# Designing a minibinder against a helix-turn-helix regulator

How does a small helical protein grip a surface where arginines surround a patch of proline, leucine and small polar side chains? Charged and polar groups are costly to pull out of water, and there is little hydrophobic area to bury in return. That was the problem posed by this site on a helix-turn-helix transcriptional regulator from Actinomycetota.

The target, possibly one domain of the protein: MGKTVGDLGGYLRDQRRQAELSLRQLADLTGVSNPYLSQIERGLRRPSAEVLQQIAKALRISAESVYVQAGLLDPDDSLGGGGVEAAIAADPRLDEGQRRALLEIYRSFVGATAHAADTTDATDPTDIPGQDTHA

The starting 80-residue binder: PRRRRYTRAERRRMGLEVTREAAEFFRNGGEGGVEEAERIFDRMNEYDDQVDEEEERNDPIVRLFKRQYARMMEYLLARQ

Modelled complex:
Amino acid sequence: MGKTVGDLGGYLRDQRRQAELSLRQLADLTGVSNPYLSQIERGLRRPSAEVLQQIAKALRISAESVYVQAGLLDPDDSLGGGGVEAAIAADPRLDEGQRRALLEIYRSFVGATAHAADTTDATDPTDIPGQDTHA
Amino acid sequence: PRRRRYTRAERRRMGLEVTREAAEFFRNGGEGGVEEAERIFDRMNEYDDQVDEEEERNDPIVRLFKRQYARMMEYLLARQ
Repeated sequence: MGKTVGDLGGYLRDQRRQAELSLRQLADLTGVSNPYLSQIERGLRRPSAEVLQQIAKALRISAESVYVQAGLLDPDDSLGGGGVEAAIAADPRLDEGQRRALLEIYRSFVGATAHAADTTDATDPTDIPGQDTHA
Repeated sequence: PRRRRYTRAERRRMGLEVTREAAEFFRNGGEGGVEEAERIFDRMNEYDDQVDEEEERNDPIVRLFKRQYARMMEYLLARQ
């Protein structure tokens, strides 16, 4: 399968192959079905954060690296606000309850949930971050 | 002992064999059902892991394989 920009599936496949695991073996380790993992690797299905964490654990790679490839955490997003939720979702040191609590607190401090996609390059509110009309 | 890398000749044989097996599975109306499909799919994934980037872009055997692979993946997903 070919690579595309932001190719999470291709990245995961490469990491699996480097770990010398068959697709069947990774399916067994993560508890998801063989064809479901195939869809993920081919970019036909976007996995949940939980599935991504299980894959990262099985492959012994950081969840952060996986979330950067998934577009949930920009490599340069140490300064961005939208990446904070992705970073919380991806942190392997957090359990599910801690993750939910941190997300709730973060959303409370930054205002409405509609601001989760805002860029943080210090532009005023008239620069709508979700407007990619000229992408 | 880890998995061995296959030679190009071995990969071509694998690709033709597994592609034919998948095509025949569908031609026979899916005889053997999900269990047979999963066995074939495991072999298809073994071949897919061996294919290099040049073969993936340029080899007509790989193009035929990908068509059957998509069919098999959809077959299995529909029957989960």

All structures and changes in binding were computed, not measured. Each mutant was built from the best design so far, the incumbent, and compared with it. Target residues are labelled as such, and all others are the binder's.

## Helix 2 and the target's arginines

The first mutant, F41I with D48W, was predicted to bind far worse. F41 had rested on target N34, P35 and S38, while D48 had formed salt bridges with target R13 and R42. The mutant could not be placed reliably, so either the lost ring or the lost charge may have been responsible.

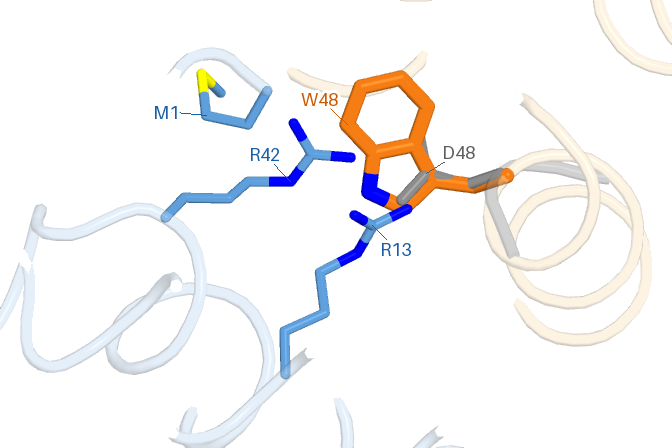
D48W overlaid on the earlier pose, with the old side chain gray, the new one orange, and target M1, R13 and R42 blue. The close-ups each come from a single predicted structure, whose polar contacts are dashed; only those that persist from model to model count as bonds in the text.

Combining R20V, E24R, F41Y and Q68F also made predicted binding far worse. Only F41 had been in steady contact with the target, and tyrosine added just a hydroxyl. No convincing complex emerged, and the old contacts did not explain why.

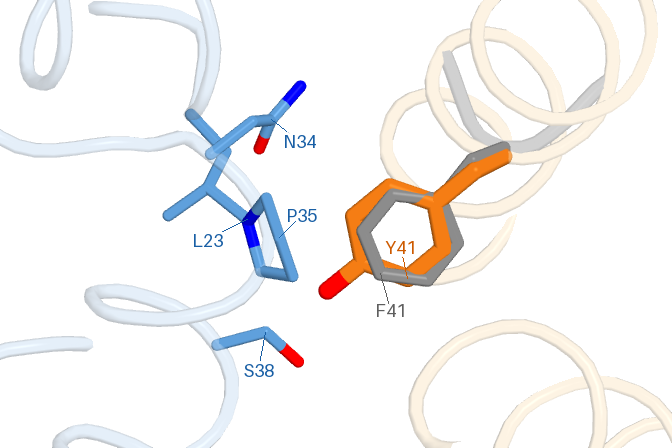
F41Y overlaid on the earlier pose, beside target L23, N34, P35 and S38.

With F41K and D42W, the design was expected to bind far worse. Lysine put a positive charge near an already basic surface, and tryptophan removed the acid that had paired with target R24 and hydrogen-bonded to target N34. Either could explain why no dependable binding mode remained.

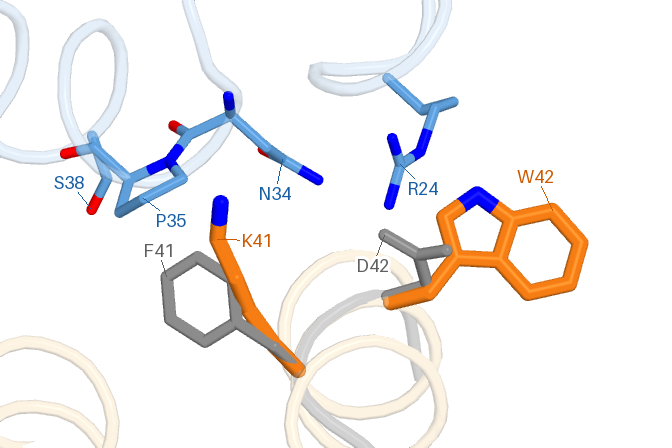
F41K and D42W overlaid on the earlier pose, near target R24, N34, P35 and S38.

N45L and D49Y came next, and modelled binding was far worse. N45 had lain against target L23, while D49 had paired with target R16 and made a backbone hydrogen bond with target R17. Leucine looked a reasonable neighbour for another leucine, making the lost acid the more obvious suspect, but there was no trustworthy structure to check.

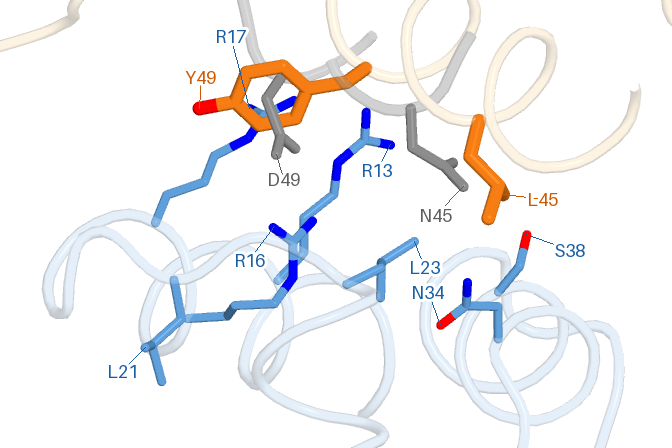
N45L and D49Y, with target R16, R17, L23 and N34.

The N45M and L76I mutant was likewise predicted to bind far worse, and its placement was uncertain. Methionine removed a polar amide beside target L23. Isoleucine, replacing the helix 4 leucine that touched target P35, branches closer to the backbone and may have fitted less well.

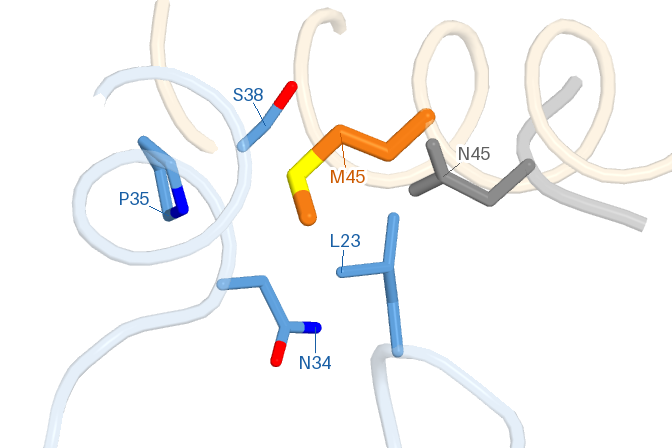
N45M among target L23, N34, P35 and S38.

Pairing R2N with D48N gave far worse predicted binding and no well-defined complex. R2 sat in a loop without a steady target partner. Asparagine nearly matched the shape of D48 but lacked its charge, suggesting that the salt bridges to target R13 and R42 mattered in this design.

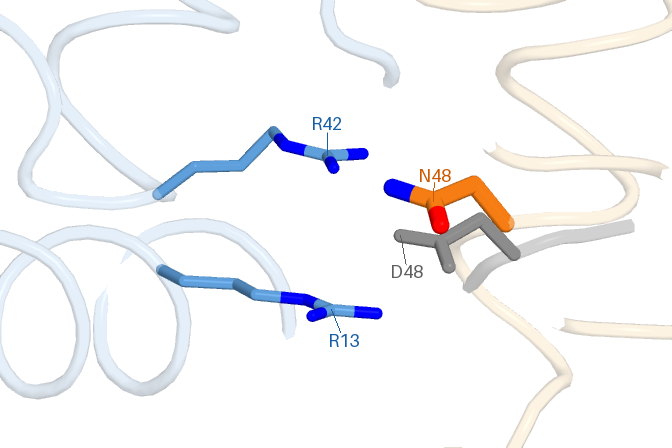
D48N beside target R13 and R42.

## Helices 2 and 4 around target N34, P35 and S38

F41M together with L77R was computed to bind far worse. Both original side chains had covered target P35, and L77 had also touched target Q39. Replacing a ring with a flexible chain and a leucine with a cation plausibly spoiled that packing, although the mutant's position was too uncertain to tell.

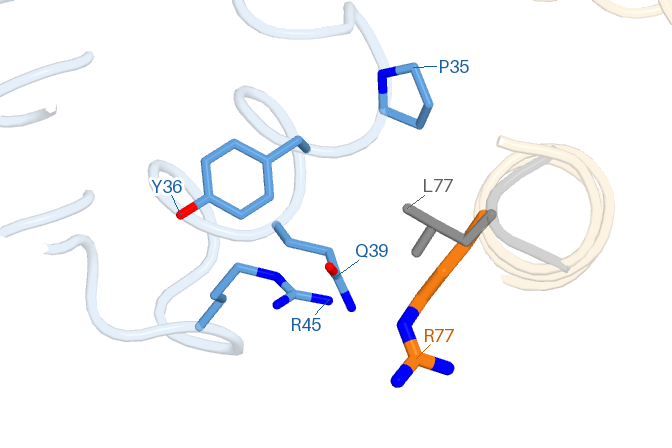
L77R overlaid on the earlier pose, with target P35, Y36, Q39 and R45.

The mutant carrying N45Q and E56Y was predicted to bind better and became the incumbent. One methylene longer than asparagine, Q45 kept the contact with target L23 and added hydrogen bonds to target N34 and S38, which D42 and Y69 respectively gave up. On helix 3, Y56 leaned against target R42, whereas E56 had lacked a steady partner. Hydrogen bonds also appeared between V51 and target R13, through the backbone, and between E74 and target Q39. Either substitution could have supplied the gain.

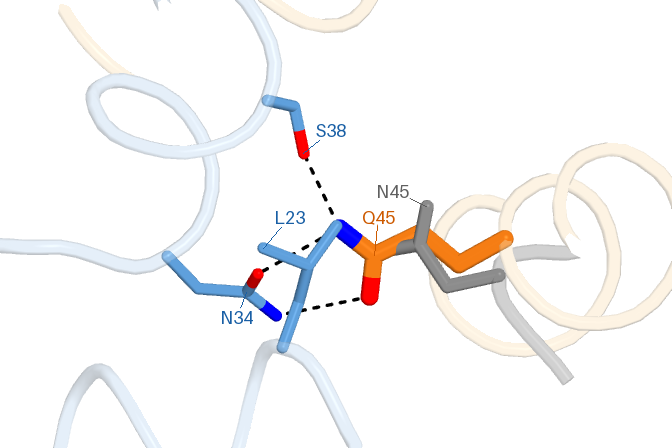
N45Q with target L23, N34 and S38.

Reverting through Q45N while adding Q80L made expected binding worse. N45 still touched target L23 but lost both hydrogen bonds, and D42 and Y69 reclaimed them. L80 settled against target P35, while Y56 lost touch with target R42. This was consistent with glutamine's reach being useful, although Q80L could have contributed.

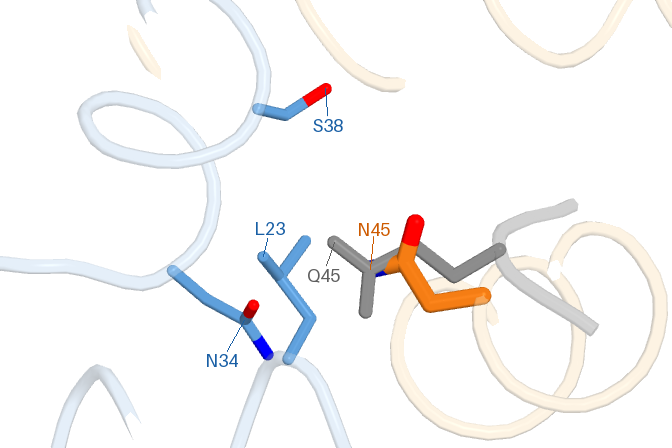
Q45N with target L23, N34 and S38.

## The charged rim and target R42

D48Q plus E74H was predicted to bind far worse. In the incumbent, D48 had paired with target R42 despite lying near the like charge of target E41, and E74 had hydrogen-bonded to target Q39. No reliable arrangement was found, perhaps because removing two acids weakened the attraction to this basic site.

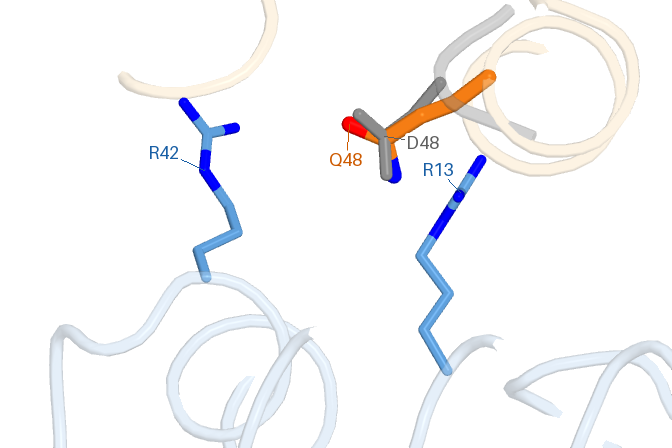
D48Q near target R13 and R42.

Two tryptophans, D42W and D49W, left modelled binding far worse. The aspartates had formed salt bridges with target R24 and R16, respectively. Tryptophan can stack on arginine, but these bulky rings apparently could not stand in for the charge pairs, and the binder found no clear seat.

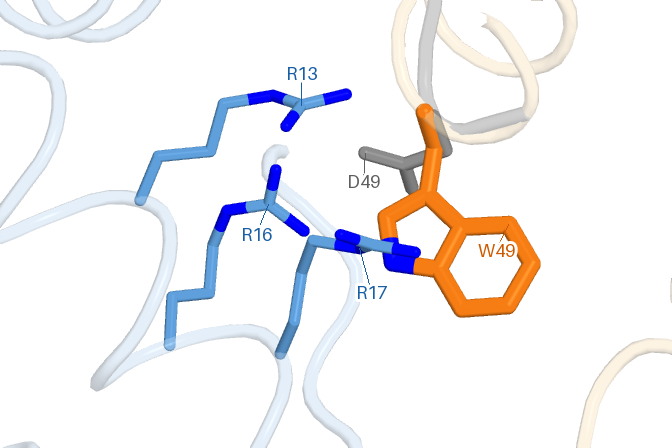
D49W overlaid on the earlier pose, beside target R13, R16 and R17.

With E35A and M73E, the design was predicted to bind far better, and both were carried forward. M73 had lain against target S38, Q39 and L44. E73 packed against target P35, Q39 and R42, hydrogen-bonded to target S38 and formed a salt bridge with target R42. Position 35 had no steady target contact before or after, so E73 was the likelier cause, though it was not tested alone.

The surrounding network rearranged too. D48 gave up its salt bridge to target R42, D49 gained one to target R13, and Y69 replaced Q45 as a hydrogen-bond partner of target S38.

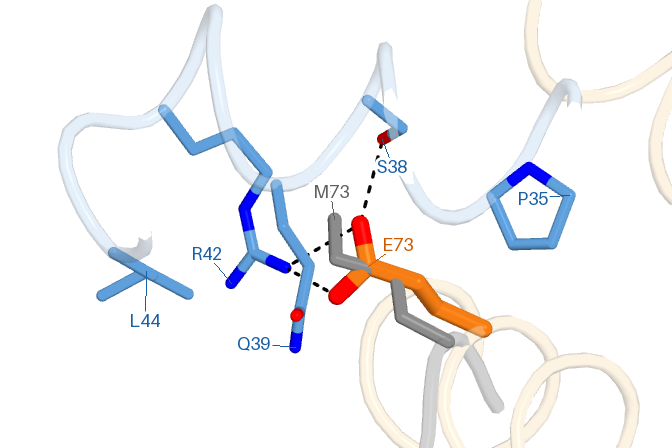
M73E among target P35, S38, Q39, R42 and L44.

Introducing E73F and L77Y made computed binding far worse. Phenylalanine could supply neither of the glutamate's polar interactions, and tyrosine may have been too large where L77 had fitted against target P35, Y36 and Q39. No credible complex was available to separate these explanations.

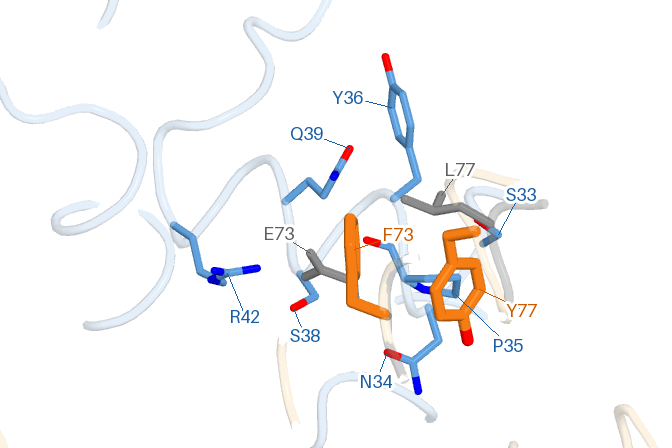
E73F and L77Y overlaid on the earlier pose, with target P35, Y36, S38, Q39 and R42.

A mutant combining P1H, D42E, A70W and E74T was expected to bind far worse. Position 1 remained without a steady partner, E42 kept the salt bridge to target R24, and T74 lost a marginal contact with target Q39. Where A70 had grazed target R42, W70 met target P129 and D132, and the binder shifted. The large ring may have displaced it, and a restored salt bridge between D48 and target R42 did not compensate.

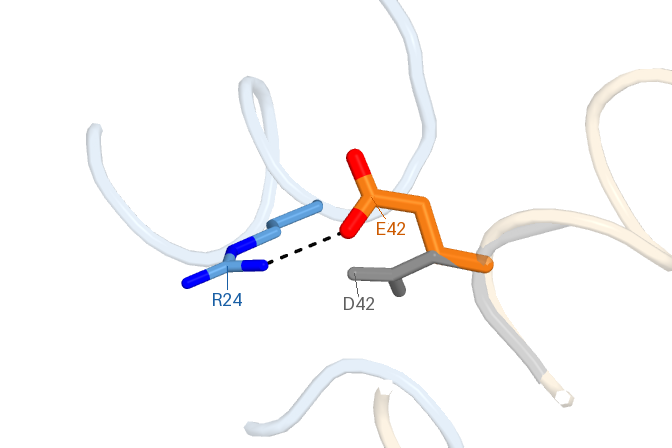
D42E beside target R24, with the old binder overlaid on the new pose.

T19S, D48L, Q68E and A70D together were predicted to bind better, giving a new incumbent. D70 turned a glancing contact with target R42 into a salt bridge. L48 lost the salt bridge to target R13 but kept the backbone hydrogen bond, while positions 19 and 68 made no steady target contacts.

Earlier mutants lacking D48 had all fared badly. Its charge had plausibly become dispensable now that D49 paired with target R13, and E73 and D70 with target R42. That did not show that leucine itself helped.

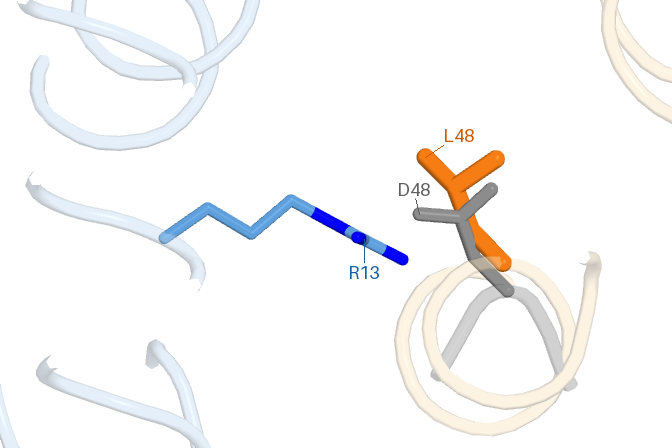
D48L next to target R13.

F41Y with Y56D left predicted binding about the same, so the incumbent stayed. Y41 still lay against target N34 and P35, though no longer target S38, and D56 lost only a faint contact with target R42. Tyrosine thus seemed acceptable at position 41, hinting that the earlier F41Y mutant had suffered from its other substitutions or its different background.

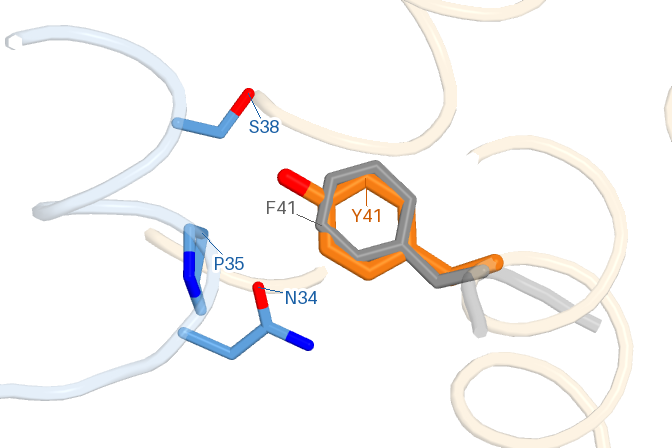
F41Y with target N34, P35 and S38.

## The interface as a whole

The best design carried T19S, E35A, N45Q, D48L, E56Y, Q68E, A70D and M73E. It was predicted to bind far better than the start, with a confidently modelled interface.

Its sequence: PRRRRYTRAERRRMGLEVSREAAEFFRNGGEGGVAEAERIFDRMQEYLDQVDEEEYRNDPIVRLFKREYDRMEEYLLARQ

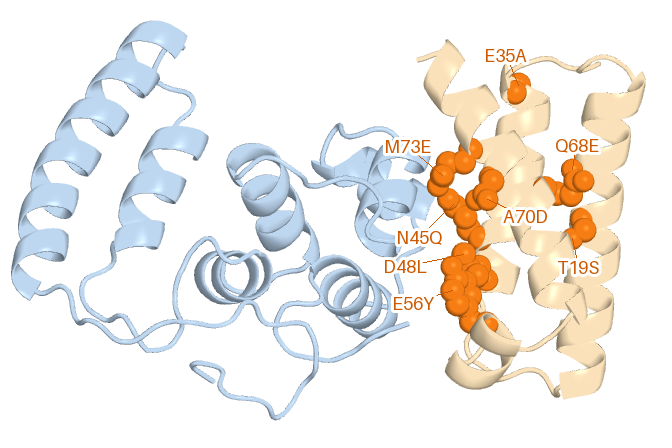
The final complex, with the target pale blue, the binder pale orange and the side chains that differ from the start as orange spheres.

The predictions favored acids facing the target's arginines: D42 for target R24, D49 for target R13 and R16, and D70 and E73 for target R42. Between these, they favored side chains that both pack and hydrogen-bond, with Q45 at target L23 and N34, and Y69 and E73 around target S38. Target P35 was best covered by an aromatic ring at position 41 and leucines at 76 and 77, with Q80 hydrogen-bonding to target S33 nearby.

They disfavored mutants that replaced interface acids with aromatic rings, put positive charges beside target P35, added a bulky ring at position 70, or neutralized position 48 before other acids covered its arginines. Since every mutant carried several substitutions, these preferences were better supported as combinations than as rules for single residues.